# Fitting a helical minibinder to Sjögren's syndrome/scleroderma autoantigen 1

This site on Sjögren's syndrome/scleroderma autoantigen 1 posed a mixed chemical problem. A binder had to cover nonpolar side chains on the target's helices while also meeting loops where methionine, valine and proline lay among polar groups and exposed backbone. All structures and binding effects here were computed, so none should be taken as an experimental result.

Target sequence: MSEDVKRMADLLKSGATMLSDVCPICGTPLFKVKGEVFCAKCNKPVVYQKAMSPQATLSPGYLLDSVEMTIIGKISEANEILKIEKDPEKLSLYSNLVFGWLSMLEKLRGLKDSFKE

Starting 66-residue binder: MSEEDKMDIARFKPRITMFRLQYIMLRNYLRKNPNAPDAREARRDYRIARRVYFTMLIVLKAMEAN

Modelled complex:
């Protein structure tokens, strides 16, 4: 196990969050530690000023497609749970989630139509 | 493995799934749109997402080995 991999595992165990971007010097995924951005391979803080591009493309059409696929996946997972769940509280929770996700899908499809015009 | 370690792993796994989806969707977008105005940035984003995703897999294995 390389030293940087061990450092990254230790960072996760201490509550740090791995970011969707890499160190500009060495290309190692960056971590957020108590509001500071850190490179585990360089072993030092990194200046991180850009509102970085999401890992997705900057195209509005791609972003909306990506979110739509995620929501459809979540609805599918929740539906499988709903088929076997017997606890009324959990059934209510999942039903509310699916309703919210369906509402988001409707809005997303409306937004996608406005971009095609 | 401690309960804290198990919780850290359980918290990390959903993020790996999200990054896998991003990496795959960027690849699919570029296949469908090789000459899009944003293709250069999309290719950069693809390489970054791929690097982060495969690094996450290596780190997960290291966390589980403890």
């Amino acid at each position: 196990m390389s030293e940087d991999v061990k450092r990254m595992a230790d960072l996760l165990k201490s509550g740090a969050t791995m970011l969707s971007d890499v160190c500009p010097i060495c290309g190692t995924p960056l971590f957020k530690v108590k509001g500071e951005v850190f490179c585990a391979k360089c072993n030092k803080p990194v200046v991180y000023q850009k509102a970085m591009s999401p890992q997705a493309t900057l195209s509005p059409g791609y972003l909306l497609d990506s979110v739509e696929m995620t929501i459809i996946g979540k609805i599918s997972e929740a539906n499988e749970i709903l088929k076997i769940e017997k606890d009324p509280e959990k059934l209510s929770l999942y039903s509310n989630l699916v309703f919210g996700w369906l509402s988001m899908l409707e809005k997303l499809r409306g937004l996608k139509d406005s971009f095609k015009e | 493995m401690s309960e804290e370690d198990k919780m850290d792993i359980a918290r990390f796994k959903p993020r790996i799934t999200m990054f896998r989806l991003q990496y795959i969707m960027l690849r699919n977008y570029l296949r469908k749109n090789p000459n899009a105005p944003d293709a250069r940035e999309a290719r950069r984003d693809y390489r970054i997402a791929r690097r982060v995703y495969f690094t996450m897999l290596i780190v997960l294995k290291a966390m589980e080995a403890n």

Each variant was made from the template, meaning the best design up to that point, and compared with it.

## 1. Met63 to Gln

Binder Met63, near the end of helix 2, packed against target Ala9 and Leu12. In the prediction, Gln appeared to compromise binding severely, and the template stayed. No reliable pose emerged, possibly because a polar amide suited that nonpolar patch poorly.

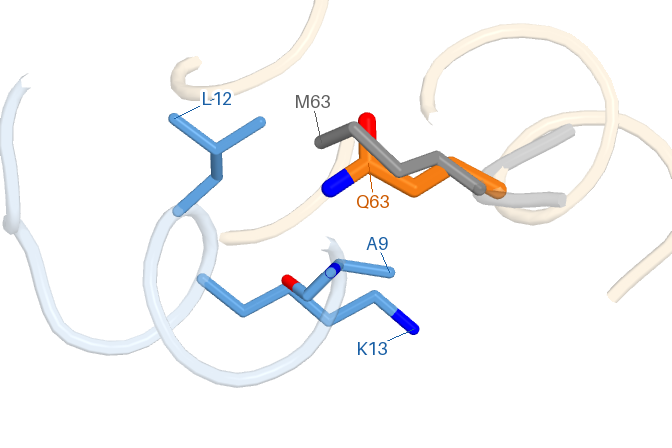
Met63 to Gln overlaid on the earlier pose, with the old side chain gray, the new one orange, and target Ala9, Leu12 and Lys13 blue. Only one of the repeated predictions is pictured each time, with dashes for its possible hydrogen bonds; the text follows the consensus of the predictions, so the two can differ.

## 2. Val52 to Leu and Met56 to Glu

On binder helix 2, Val52 touched target Pro29 and Met56 touched target Met18. The predicted effect of swapping both was a large loss of binding. The variant could not be placed with confidence. Extra bulk or a buried charge could have been responsible, but the pairing left that open.

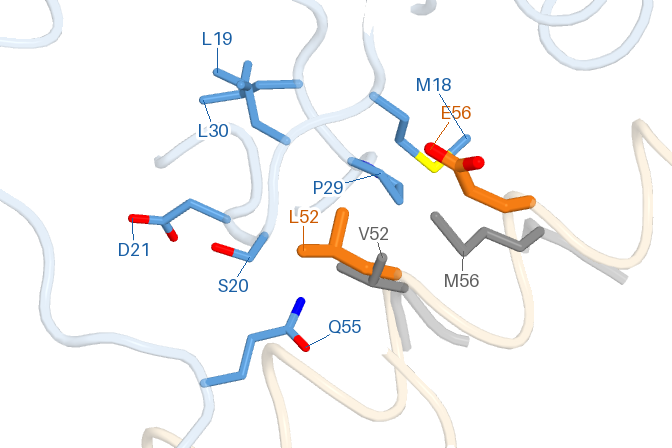
Val52 to Leu and Met56 to Glu overlaid on the earlier pose, near target Met18, Ser20 and Pro29.

## 3. Arg15 to Asn

Binder Arg15, on helix 1, hydrogen-bonded to the backbone of target Met18. The calculation placed Asn level with the template, and Arg was kept. Asn made no lasting contact and the pose shifted, so the bond was perhaps dispensable or offset by the movement.

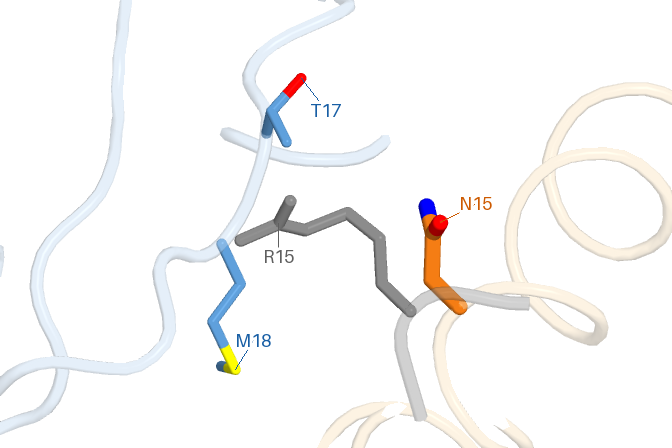
Arg15 to Asn beside target Thr17 and Met18.

## 4. Thr55 to Lys

Binder Thr55, on helix 2, sat against target Met8 and Pro29. The swap to Lys seemed to hurt predicted binding badly. No dependable pose remained, and I suspect a long, charged side chain could not fit between those nonpolar neighbors.

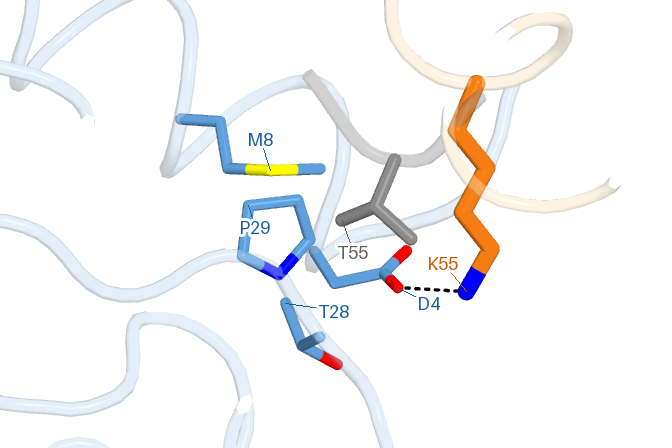
Thr55 to Lys with target Asp4, Met8, Thr28 and Pro29.

## 5. Asp38 to Thr and Arg51 to Asn

Asp38, in the binder's loop, hydrogen-bonded to the backbone of target Ser59. Arg51, on helix 2, lay against target Gly27 and bonded to its backbone. With both swaps, the modelled association seemed to deteriorate. The pose became uncertain, and losing either hydrogen bond might have contributed.

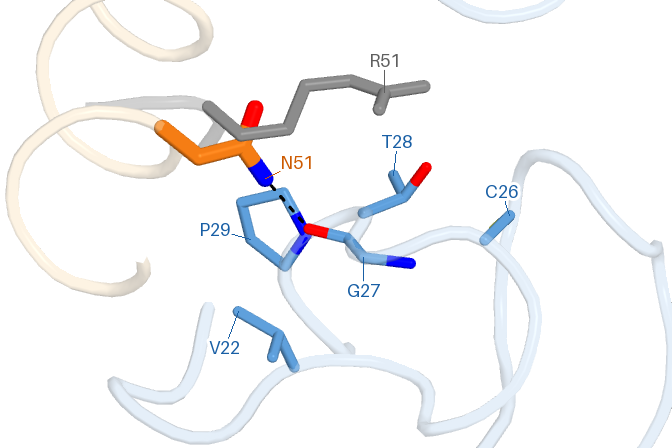
Arg51 to Asn with target Val22, Gly27 and Pro29.

## 6. Arg51 to Ser

Here only binder Arg51, the partner of target Gly27, changed. The Ser variant was predicted to bind worse and had no convincing pose. Ser, like Asn, was probably too short to reach the target backbone. Losing Arg could therefore have explained the previous result, though that did not clear Thr38.

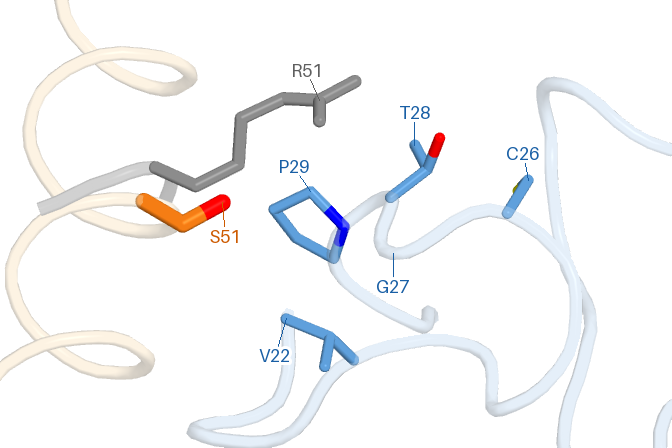
Arg51 to Ser with target Val22, Gly27 and Pro29.

## 7. Met63 to Arg

Binder Met63, which covered target Ala9 and Leu12, was swapped for Arg. Computed binding appeared to suffer greatly, with no trustworthy pose. Both Arg and Gln offered length and flexibility, so their polar ends were the likely trouble.

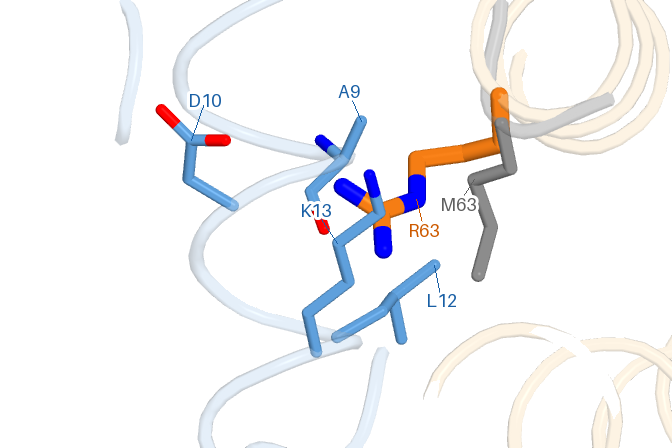
Met63 to Arg overlaid on the earlier pose, near target Ala9, Asp10, Leu12 and Lys13.

## 8. Gln22 to Thr

Binder Gln22, on helix 1, had no consistent target contact in this template. What Thr did to predicted binding was reduce it sharply. The pose was unresolved, and the template's contacts did not explain the loss. Thr branches close to the backbone, which may have disturbed the helix.

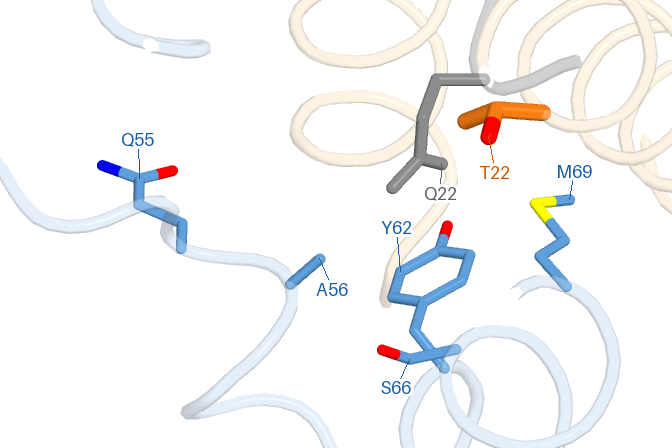
Gln22 to Thr with target Gln55, Tyr62 and Met69.

## 9. Glu41 to Leu

Binder Glu41, on helix 2, only grazed target Leu58. The prediction put Leu above the template, and the swap was carried forward. Leu packed against target Leu58 and Ser59, while binder Arg51 gained contact with target Pro29. A hydrocarbon side chain probably suited the neighboring leucine better than a carboxylate had.

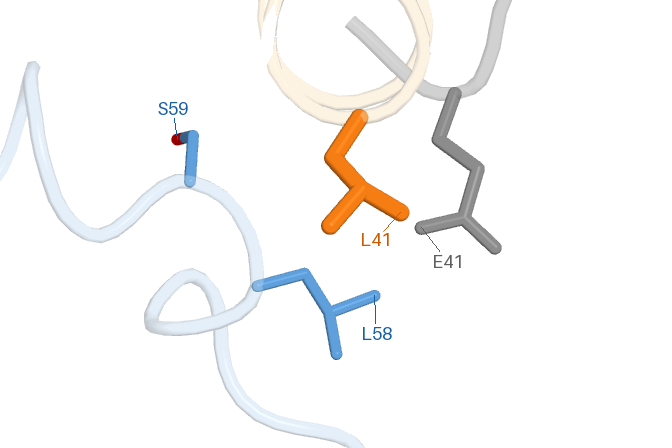
Glu41 to Leu beside target Leu58 and Ser59.

## 10. Met56 to Ala

Binder Met56 rested on target Met18. Trimming it to Ala seemed to help predicted binding, and this variant became the template.

Ala still touched target Met18, which now also met binder Phe12 and Phe19. Binder Arg15 gained packing against target Thr17, while binder Tyr29 lost target Tyr62. The small, uncharged side chain probably left room for helix 1 to close around the target's methionine.

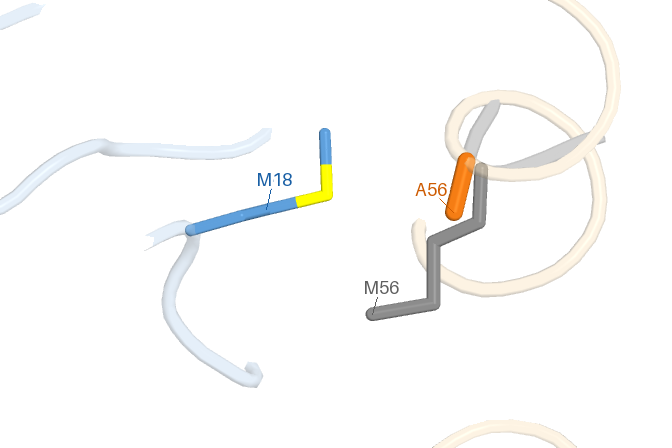
Met56 to Ala beside target Met18.

## 11. Asp5 to Leu and Tyr29 to Ser

On binder helix 1, Asp5 formed a salt bridge with target Lys13, and Tyr29 now lay against target Gly61. With both swaps, the computed association seemed to improve, and both entered the template.

Leu5 only brushed target Lys13, as Ser29 did target Asp65. Elsewhere, binder Pro14 gained packing with target Glu80. Target Tyr62 gained a hydrogen bond from binder Asp45 and lost contact with binder Met25. The benefit may have come from this resettling, and neither swap could be credited alone.

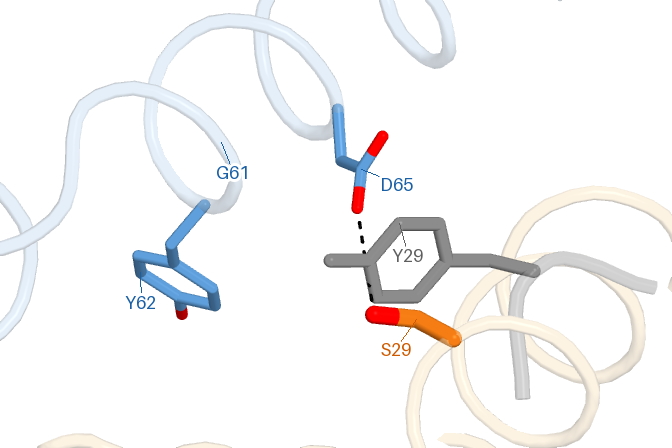
Tyr29 to Ser with target Gly61, Tyr62 and Asp65.

## 12. Asp45 to Gln and Val59 to Ile

On binder helix 2, Asp45 hydrogen-bonded to target Tyr62, and Val59 touched target Met8 and Ala9. The double variant was predicted to bind about equally well and was not kept.

Gln45 lost the bond and hardly reached target Gln55, while Ile59 kept both contacts and added target Met18. Binder Arg51 and Thr55 gained target Pro29 and Met18, respectively, but binder Met63 lost target Ala9. Gains and losses may have cancelled.

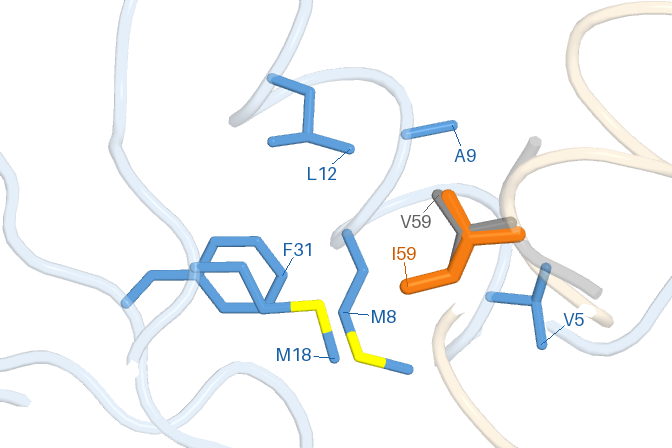
Val59 to Ile with target Met8, Ala9, Leu12 and Met18.

## 13. Met63 to Trp

Binder Met63 still lay over target Ala9 and Leu12. In the model, Trp appeared to weaken binding drastically. The ring touched target Leu12 and Lys13 but missed Ala9. Binder Asp8 lost target Lys13, although binder Thr55 gained target Met18. Being largely nonpolar was apparently not enough, and Met's slim shape probably mattered too.

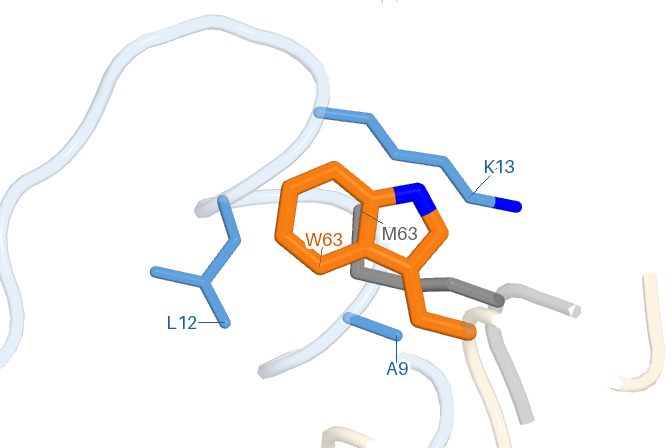
Met63 to Trp with target Ala9, Leu12 and Lys13.

## 14. Phe12 to Trp

Binder Phe12, on helix 1, bridged target Leu12 and Met18. The effect of Trp was to lower predicted binding. It touched the same two residues, so the contacts gave no explanation, though the larger ring may have fitted less comfortably.

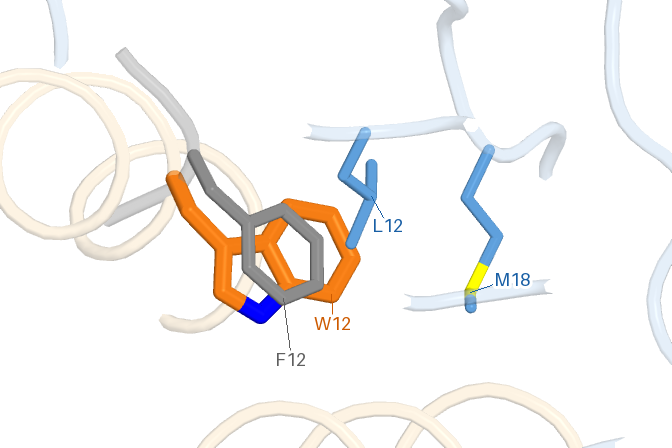
Phe12 to Trp beside target Leu12 and Met18.

## 15. Asp38 to Thr and Val59 to Trp

Binder Asp38 hydrogen-bonded to target Ser59, and binder Val59 nestled against target Met8 and Ala9. The calculation placed this pair far below the template, without a credible pose. Crowding by Trp was a plausible cause, but neither swap was tried alone.

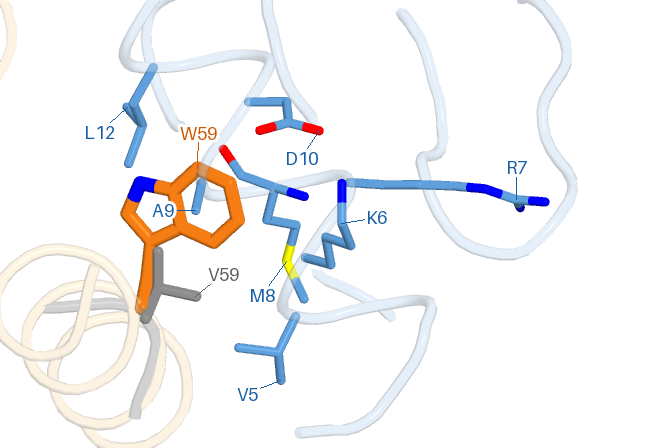
Val59 to Trp overlaid on the earlier pose, near target Val5, Met8, Ala9 and Leu12.

## 16. Asp38 to Leu

Binder Asp38, the loop's link to target Ser59, was swapped for Leu. This seemed to do nothing to predicted binding, so Asp stayed. Leu met target Leu58, while the hydrogen bonds from binder Asp45 to target Tyr62 and from binder Arg51 to target Gly27 disappeared. New nonpolar packing may have balanced the lost bonds.

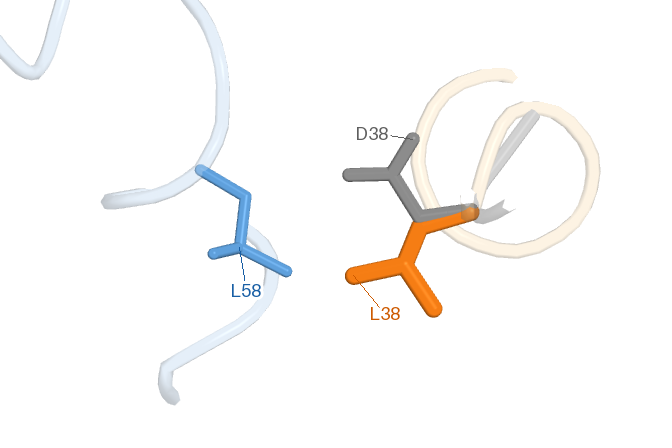
Asp38 to Leu beside target Leu58, with the old binder overlaid on the new pose.

## 17. Val52 to Leu

Binder Val52 now sat against target Ser20, Asp21 and Pro29. With Leu alone, the modelled association seemed to weaken, and Val stayed. Leu exchanged target Asp21 for Val22 while keeping the other two contacts. Binder Ile48 also lost target Asp21, and binder Gln22 lost a hydrogen bond it had by then formed with target Ser20. The longer side chain probably shifted the binder against this loop.

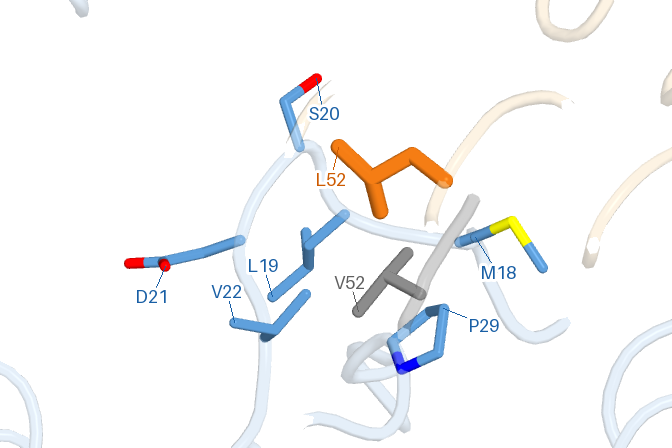
Val52 to Leu with target Ser20, Asp21, Val22 and Pro29.

## The best design and what the target favored

Variant 11 was the best overall, with predicted binding far better than the start's. It carried Glu41 to Leu, Met56 to Ala, Asp5 to Leu and Tyr29 to Ser.

Final sequence: MSEELKMDIARFKPRITMFRLQYIMLRNSLRKNPNAPDARLARRDYRIARRVYFTALIVLKAMEAN

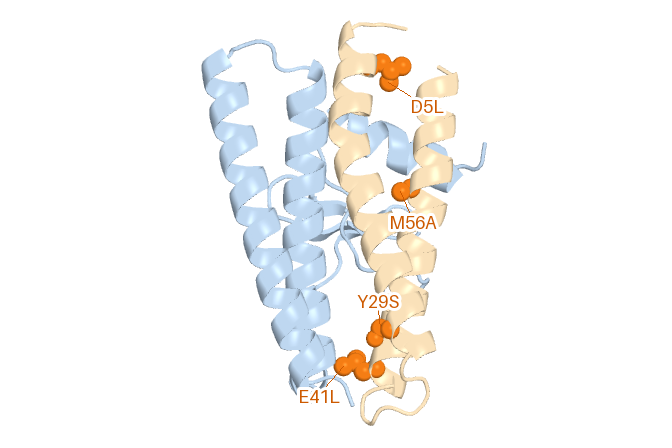
The final complex, with the target pale blue, the binder pale orange and side chains that differ from the start as orange spheres.

The predictions favored a closely fitted, mostly nonpolar face on binder helix 2. Compact Val52 and Thr55 met target Pro29, Val59 met target Met8 and Ala9, and slender Met63 covered target Ala9 and Leu12. A small Ala56 was preferred where binder Phe12 and Phe19 gathered around target Met18. Leu was favored over Glu at binder position 41, where it finally lay against target Gln55, while Leu5 and Ser29 were supported only as a pair.

Among the binder's polar residues, the predictions favored keeping the long Arg51 for the backbone of target Gly27, and Gln22 for target Ser20 and Met69. Binder positions 15 and 38 looked more forgiving. The swaps they argued against were shorter side chains at 22 and 51, extra bulk at 12 and 52, Lys at 55, polar or bulky residues at 63 and, less certainly, Glu at 56 and Trp at 59.